# Shaping a nanobody against a DUF7716 protein

A methionine on one of the target's helices lies at the center of this site, its flexible side chain and its backbone both within a binder's reach. Nearby are aromatic rings and several charged side chains. The target is a DUF7716 domain-containing protein from Burkholderiales, possibly just one domain of it, and the binder is a nanobody.

Target sequence: MKTYRSVQDLLDELDSLDWDSALFVDHRAWMADPWHAEILLLEGDDELEDVAPGTHLPKIAKSRNMRQLFDMQTFRGIVEFERRRNSTASLADIVFAVNYYREMDDFYDPQD

Starting nanobody: EVQLVESGGGLVQAGGSLRLSCVASGIDVSSSYMAWYRQPPGNERDWVATIFLSSIYYADSVKGRFTVSRDNAKNTLYLQMNSLEPEDTATYYCWDLKGDIWGQGTLVTVSS

Folding the sequences together gives this model.
């Protein structure tokens, strides 16, 4: 597993991360300060399948009061779509697009 | 350009109520990721609440006492503060994620 202390540090490694991983956050911390919210990366079956009883939530995420933000495939898709739409996308543009997808279950596209 | 202007602060006795306003221009509050923060005298800025689309999140210290709402026709974000305590004394700011823009703040003083 890995822990990121900023979304920028996560984005800097994004292309090297395993497709079979998922991202977890404390949703209240994320909504309060997405720049500095701790992000937990869990990788592979051993980490992702070690779940709390009666749930699909990994025990280590639960112990940190975290919930899944996205699986890696979806998260990369959101970032890639925003960067193709806006070649100069800022960190704020990326975070907005991520939170839009969380609310709408669809990519952010103001031209749609 | 994005501008945020807070108002409604003042002196209030403990147990009282105030409503703060954040008038926005250059953004549409109905679709913006916005938050309220506060800075107690001599301390760091603390998160109070976040609103985005249909979701609203509150800090534990204000939950049940403070309510965030919008008036889309006036492009204004509100913070209704009830059951005020001396610990709520602070300068209150509104913030917009996408622009990374803060208002000038409005001072709330809660006396015992």
């Amino acid at each position: 597993m890995k822990t990121y202390r900023s979304v920028q540090d996560l984005l800097d490694e994004l292309d090297s991360l395993d497709w079979d991983s998922a991202l977890f956050v404390d949703h209240r911390a994320w909504m309060a300060d997405p720049w500095h919210a701790e992000i937990l990366l869990l990788e592979g079956d051993d980490e992702l399948e070690d779940v709390a009883p009666g749930t699909h939530l990994p025990k280590i995420a639960k112990s940190r009061n975290m919930r899944q933000l996205f699986d890696m495939q979806t998260f990369r898709g959101i970032v890639e779509f925003e960067r193709r739409r806006n070649s100069t996308a800022s960190l704020a543009d990326i975070v907005f697009a991520v939170n839009y997808y969380r609310e709408m279950d669809d990519f952010y596209d103001p031209q749609d | 350009e994005v501008q945020l202007v807070e108002s409604g602060g003042g002196l209030v006795q403990a147990g009282g109520s105030l409503r703060l306003s954040c008038v926005a221009s250059g953004i549409d509050v109905s679709s913006s990721y916005m938050a309220w923060y506060r800075q107690p005298p001599g301390n760091e800025r603390d998160w109070v609440a976040t609103i985005f689309l249909s979701s609203i999140y509150y800090a534990d210290s204000v939950k049940g006492r403070f309510t965030v709402s919008r008036d889309n026709a006036k492009n204004t974000l509100y913070l209704q503060m009830n059951s005020l305590e001396p610990e709520d004394t602070a300068t209150y700011y509104c913030w917009d994620l996408k622009g990374d823009i803060w208002g000038q703040g409005t001072l709330v003083t809660v006396s015992s």

Every structure and outcome here comes from computational prediction, and none has been measured in the laboratory. Residues are numbered sequentially along each chain, not by an antibody scheme. Each mutant is built on the best design so far and compared with it.

## 1. What comes of changing tyrosine 57 to tryptophan and lysine 98 to phenylalanine?

The binder's Tyr57, in CDR2, rests on the target's central Met31. Lys98, in CDR3, forms a salt bridge with target Asp93 and lies against Phe96, close to the like-charged Arg85.

The calculation strongly disfavors this mutant and cannot place it reliably on the target. Phenylalanine cannot keep the salt bridge, and tryptophan may crowd Met31, but either could be responsible.

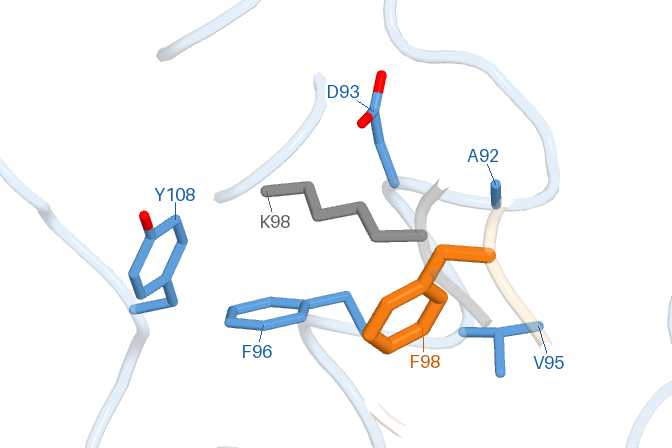
Lysine 98 to phenylalanine near target Asp93 and Phe96, with the old side chain gray, the new one orange and target residues blue. In every panel, a dashed line is a polar contact in that particular model; the text counts only contacts that most of the models share.

## 2. How does the binder take phenylalanine 52 to leucine and tyrosine 57 to serine?

Phe52, in CDR2, nestles among the target's Phe96, Asn99, Tyr100 and Glu103, while Tyr57 covers Met31.

The result is expected to be a much weaker binder, with no dependable predicted arrangement. Removing both rings probably leaves too little surface against the target's helices.

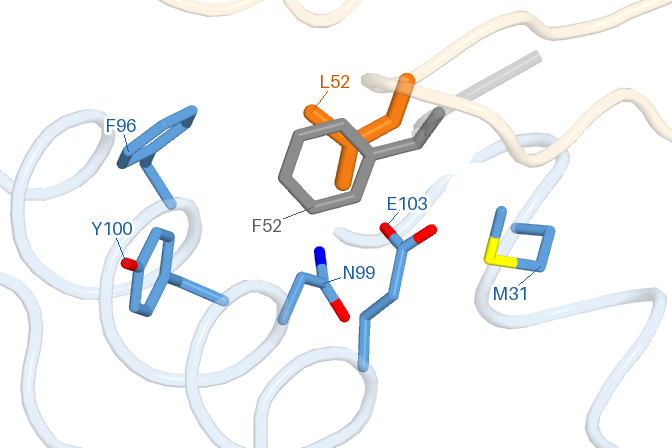
Phenylalanine 52 to leucine beside target Phe96, Asn99 and Tyr100.

## 3. What about lysine 98 to histidine and aspartate 100 to methionine?

Lys98 pairs with target Asp93, and the binder's Asp100, also in CDR3, only grazes target Trp35.

These swaps are expected to reduce affinity. His98 stays against Phe96 and hydrogen bonds to Asp93, while Met100 settles on Trp35. Histidine is mostly uncharged, so the added nonpolar contact may not repay the lost salt bridge.

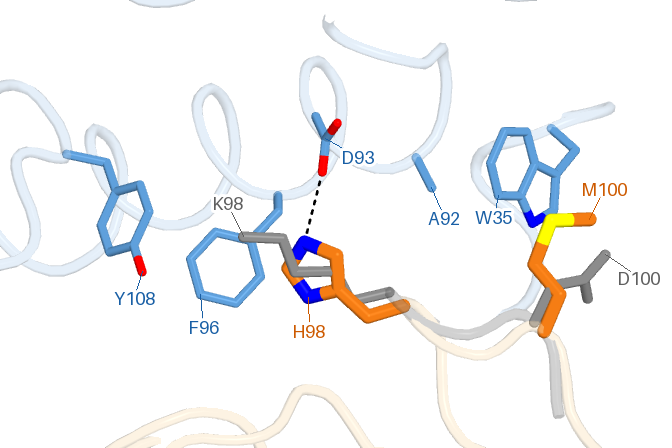
Lysine 98 to histidine and aspartate 100 to methionine, with target Trp35, Asp93 and Phe96.

## 4. What follows from leucine 53 to alanine and tryptophan 95 to tyrosine?

Leu53, in CDR2, leans on the target's Glu103 and Met104. The binder's Trp95, in CDR3, just brushes target Trp35.

The pair is computed to be unfavorable. Ala53 makes no lasting contact, and Tyr95 remains marginal. Binder Tyr33 gains a hydrogen bond to target Asn99, but Thr50 loses its bond to the Met31 backbone and Leu97 leaves Trp35 and Phe96. The smaller side chains seem to loosen the wider fit.

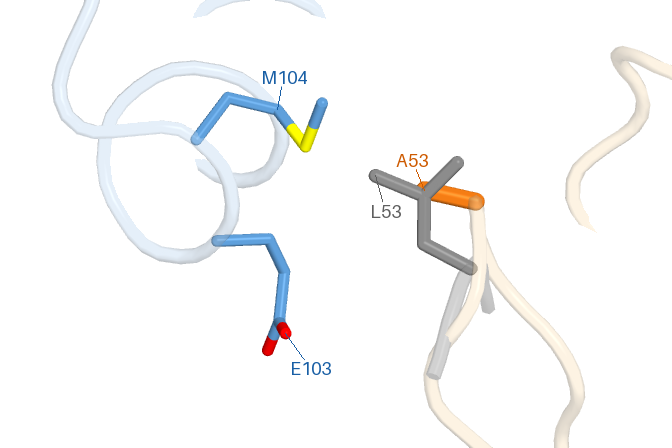
Leucine 53 to alanine next to target Glu103 and Met104.

## 5. Where do phenylalanine 52 to tyrosine and tyrosine 58 to glutamine lead?

Phe52 sits against the target helix bearing Phe96 and Tyr100. Tyr58, in CDR2, hydrogen bonds through its backbone to target Arg28.

Predicted affinity falls sharply, and the complex is too uncertain to read. Glutamine could still make a backbone bond, so an ill-fitting hydroxyl at 52 is a plausible cause, though Tyr58's ring may also support the loop.

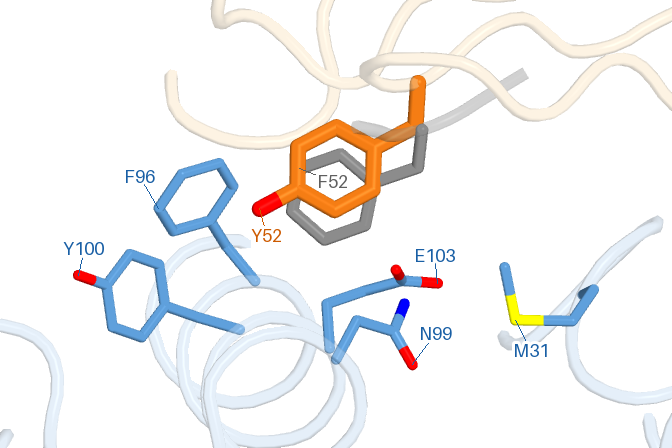
Phenylalanine 52 to tyrosine among target Phe96, Asn99 and Tyr100.

## 6. What is the effect of tyrosine 33 to serine and alanine 59 to leucine?

Tyr33, in CDR1, hydrogen bonds to the backbone of target Met31 and presses against that residue and Asn99. Ala59, in CDR2, hardly reaches target Arg28.

This mutant is computed to be highly unfavorable, and no trustworthy binding mode emerges. Serine is probably too short to replace a ring at the center of the site, although the bulkier Leu59 may contribute.

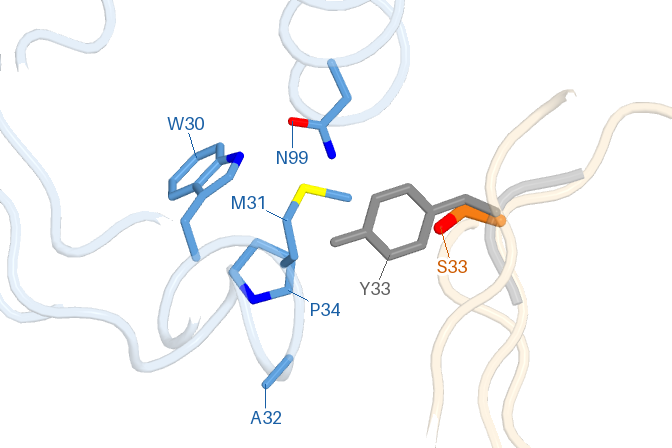
Tyrosine 33 to serine facing target Met31 and Asn99.

## 7. How do serine 55 to alanine and lysine 98 to arginine fare?

Ser55, in CDR2, hydrogen bonds to target Glu103, and Lys98 bridges to Asp93.

Expected affinity is essentially unchanged, so the starting design stays. Ala55 gives up the hydrogen bond, while Arg98 keeps lysine's contacts and adds a hydrogen bond to target Tyr108. Loss and gain may cancel, or both may be minor.

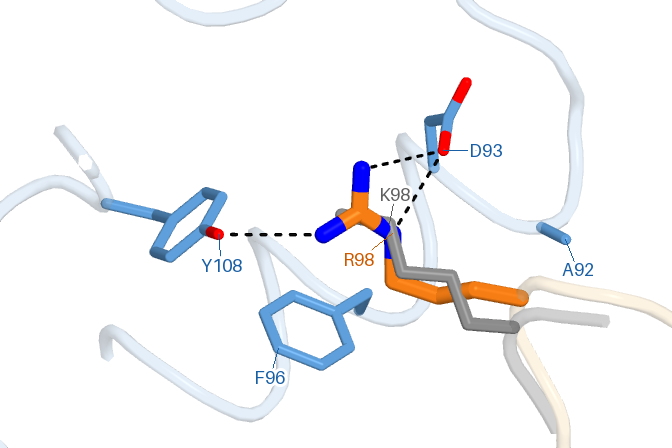
Lysine 98 to arginine with target Asp93, Phe96 and Tyr108.

## 8. What happens with serine 55 to aspartate and tyrosine 57 to valine?

These CDR2 neighbors touch different helices of the target: Ser55 bonds to Glu103, and Tyr57 lies on Met31.

The calculation favors this mutant, which becomes the best design so far. Asp55 hydrogen bonds to target His27 and forms a salt bridge with Arg102, despite the like-charged Glu103 nearby. Val57 still meets Met31. Elsewhere, binder Phe52 slips off Glu103, and Lys63 no longer sits near the target's positive Arg28. The new polar partners may explain the gain, with compact valine perhaps making room.

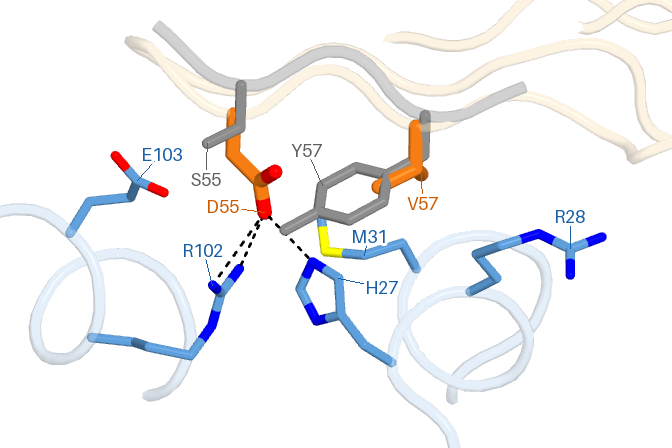
Serine 55 to aspartate and tyrosine 57 to valine, with target His27, Met31, Arg102 and Glu103.

## 9. What comes of serine 31 to tyrosine and leucine 53 to asparagine?

The binder's Ser31, in CDR1, skims target Phe96. Leu53 now lies against Tyr100, Glu103 and Met104.

A far weaker binder is expected, and its position on the target is unresolved. Polar asparagine probably suits this largely greasy patch poorly, and tyrosine may be awkward at 31.

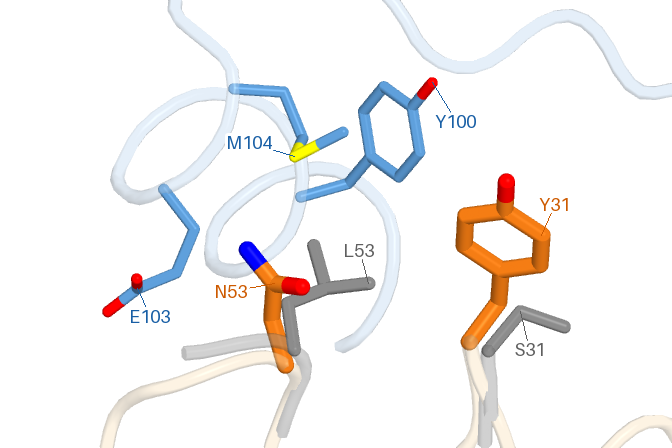
Leucine 53 to asparagine and serine 31 to tyrosine, with target Tyr100, Glu103 and Met104.

## 10. How does the binder respond to alanine 59 to tyrosine and tryptophan 95 to phenylalanine?

Both residues are peripheral, with Ala59 just touching target Arg28 and Trp95 just touching Trp35.

The swaps are disfavored by the calculation. Neither new ring holds a target contact. Binder Tyr33 gains a hydrogen bond to Asn99 but loses its packing against Met31 and Asn99, and Tyr58 loses its bond to Arg28. The cost looks indirect, perhaps arising from altered loop support.

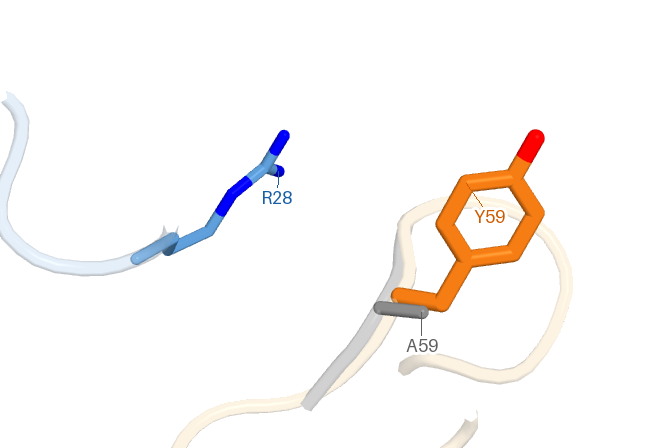
Alanine 59 to tyrosine near target Arg28.

## 11. What about serine 31 to arginine and phenylalanine 52 to valine?

Ser31 has only a glancing contact with target Phe96, whereas Phe52 fits against Phe96, Asn99 and Tyr100.

This combination is expected to reduce affinity. Arg31 reaches the target's Tyr108 and Pro110, and Val52 touches Met31 and Asn99 but neither aromatic ring. Binder Tyr33 picks up Pro34 and the Trp30 backbone, while Lys98 loses Asp93 and Phe96. The binder appears to shift, trading useful contacts for poorer ones.

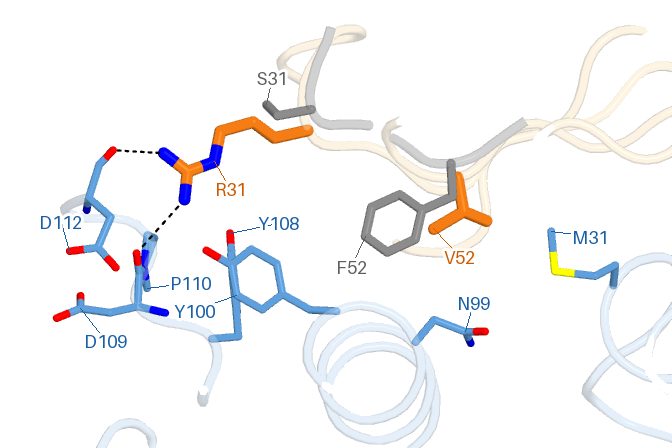
Phenylalanine 52 to valine and serine 31 to arginine, with target Met31, Asn99, Tyr108 and Pro110.

## 12. Where do serine 31 to valine and valine 57 to tyrosine lead?

Ser31 sits at the edge of target Phe96, and Val57 rests on Met31.

The mutant is computed to be very unfavorable, with no credible docked structure. The starting design accommodates Tyr57, so either that ring fits badly alongside Asp55 or branched valine disturbs CDR1. There are no contacts to tell these apart.

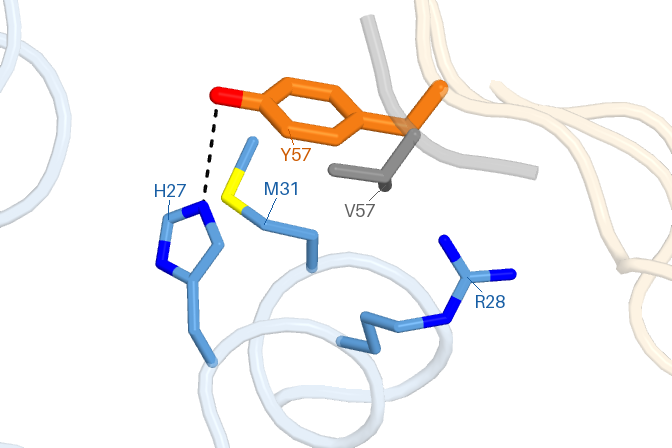
Valine 57 to tyrosine beside target His27, Arg28 and Met31.

## 13. What follows from tyrosine 33 to tryptophan and leucine 97 to phenylalanine?

Tyr33 bonds to the target's Met31 backbone and touches Met31, Phe96 and Asn99. Leu97, in CDR3, lies against Trp35 and Phe96.

Together the swaps are expected to enhance affinity, and both are carried forward. Trp33 keeps tyrosine's contacts, hydrogen bond included, and extends to target Trp30, Pro34 and Val95. Phe97 adds Pro34, Ala92 and Val95. Binder Phe52 and Asp55 close against Glu103, though Ser54 loses a hydrogen bond to it. The larger side chains probably fill a shared hydrophobic hollow more completely.

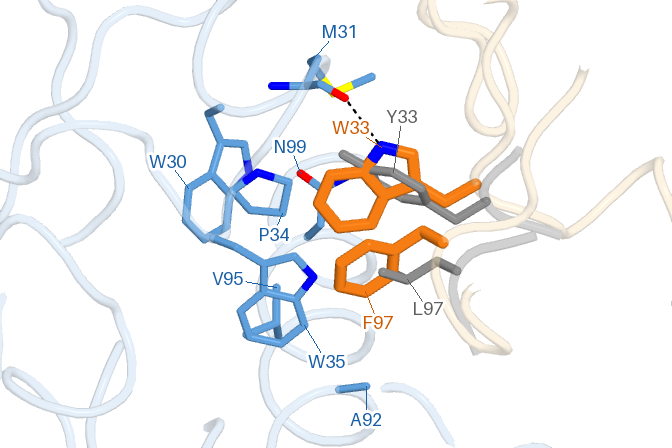
Tyrosine 33 to tryptophan and leucine 97 to phenylalanine, with target Trp30, Met31, Pro34, Trp35 and Val95.

## 14. What is the effect of phenylalanine 52 to valine and serine 54 to histidine?

Phe52 spans the target's Phe96, Asn99, Tyr100 and Glu103. Ser54, also in CDR2, now only brushes Glu103.

The calculation disfavors this pair heavily. His54 meets Met104 and makes a backbone hydrogen bond to Glu103, but Val52 touches only Met31. Binder Phe97 and Lys98 both lose Phe96, suggesting that the ring at 52 helps seat CDR3 too.

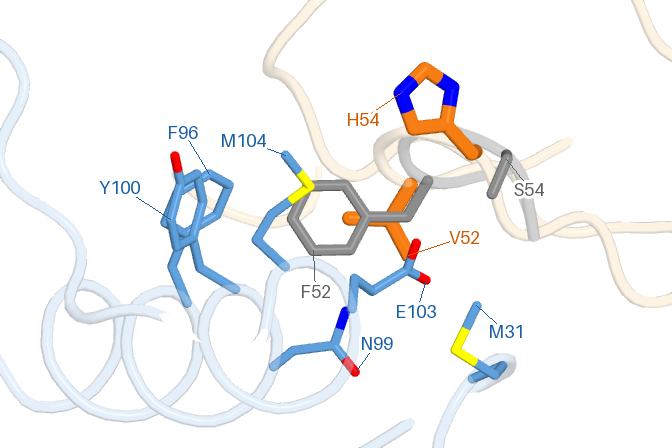
Phenylalanine 52 to valine and serine 54 to histidine, with target Met31, Phe96, Glu103 and Met104.

## 15. How do phenylalanine 97 to tryptophan and lysine 98 to arginine fare?

Phe97 is surrounded by the target's Pro34, Trp35, Ala92, Val95 and Phe96. Lys98 pairs with Asp93 and touches Phe96.

This is expected to be a much weaker binder. Trp97 has the same neighbors and Arg98 keeps the salt bridge, so the contacts do not explain the drop. Since arginine appeared in mutant 7 with no net cost, an overfilled hollow at 97 is the likelier cause.

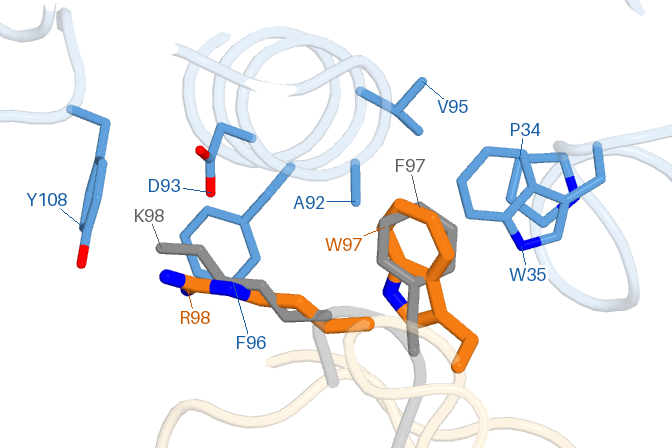
Phenylalanine 97 to tryptophan and lysine 98 to arginine, with target Trp35, Asp93, Val95 and Phe96.

## 16. What happens with aspartate 28 to threonine and lysine 98 to arginine?

The binder's Asp28, in CDR1, has no persistent contact with the target. Lys98 lies along Asp93 and Phe96, forming its salt bridge.

The mutant is computed to be favorable and becomes the best design so far. Thr28 also stays clear of the target. Arg98 keeps Asp93 and Phe96 and both touches and hydrogen bonds to Tyr108, though it nears the positive Arg85. Arginine's broad tip may help when its neighbors let it reach Tyr108, but its earlier showings are mixed, and Thr28 could act indirectly.

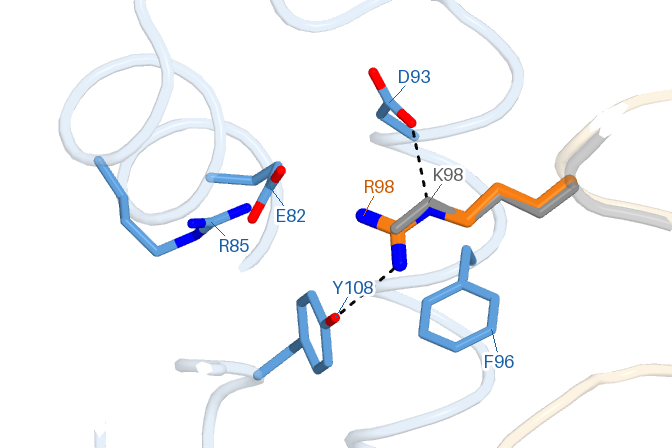
Lysine 98 to arginine among target Arg85, Asp93, Phe96 and Tyr108.

## 17. What comes of phenylalanine 52 to methionine and tyrosine 58 to threonine?

Phe52 contacts the target's Phe96, Asn99, Tyr100 and Glu103, and Tyr58's backbone bonds to Arg28.

These swaps are expected to reduce affinity and are not kept. Thr58 preserves the backbone bond, and Met52 retains all but Glu103. A flexible chain may fill this spot less well than a flat ring, though the loss of Tyr58's side chain could also matter.

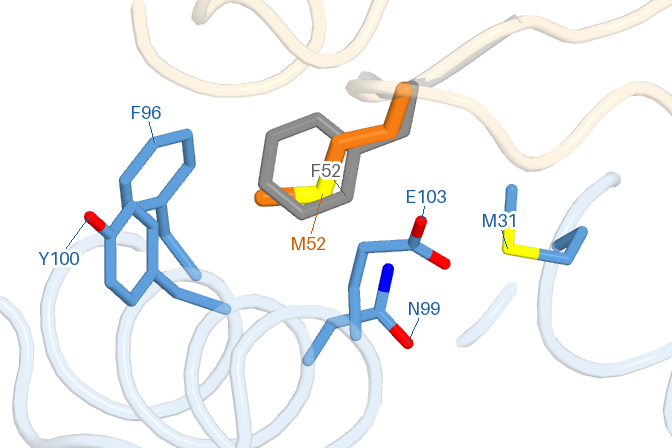
Phenylalanine 52 to methionine against target Phe96, Asn99 and Tyr100.

## Which design comes out ahead, and what does this target want?

Mutant 16 is the best overall, carrying Thr28, Trp33, Asp55, Val57, Phe97 and Arg98. Its interface is confidently modelled, and it is expected to be a much stronger binder than the starting design.

Final nanobody: EVQLVESGGGLVQAGGSLRLSCVASGITVSSSWMAWYRQPPGNERDWVATIFLSDIVYADSVKGRFTVSRDNAKNTLYLQMNSLEPEDTATYYCWDFRGDIWGQGTLVTVSS

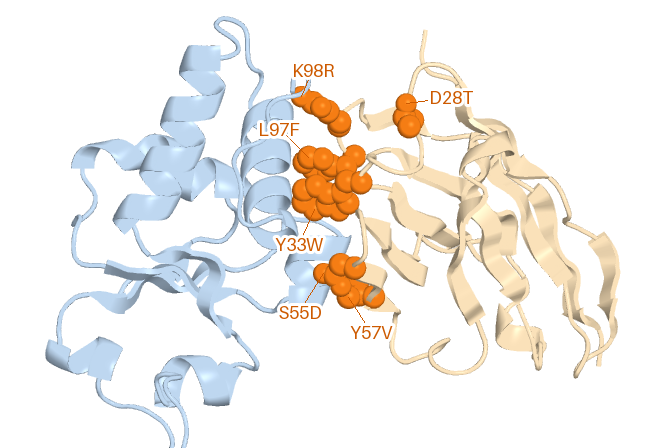
The final complex, with the target pale blue, the binder pale orange and side chains that differ from the start as orange spheres.

Because the swaps came in pairs, preferences at single positions are inferences. The predictions favor an aromatic core on the binder: tryptophan at 33 against target Met31, phenylalanine at 97 between Trp35 and Phe96, and phenylalanine at 52 against Phe96 and Tyr100. Nonpolar Leu53 covers target Met104, and compact Val57 suffices beside Met31.

Around that core, they favor a positive side chain at 98 for target Asp93, with arginine also able to reach Tyr108, and aspartate at 55 for His27. The binder's Tyr37 and Thr50 keep their hydrogen bonds to the target backbone at Ala32 and Met31, while Tyr58's backbone and Asp60 hold Arg28.

The calculations argue against replacing the binder's Phe52, shrinking 33, putting small or polar residues at 53, removing the charge at 98 or enlarging 97 to tryptophan. Mutants that enlarge binder Ser31 or Ala59, or shrink Trp95, are also disfavored, even though those residues scarcely meet the target.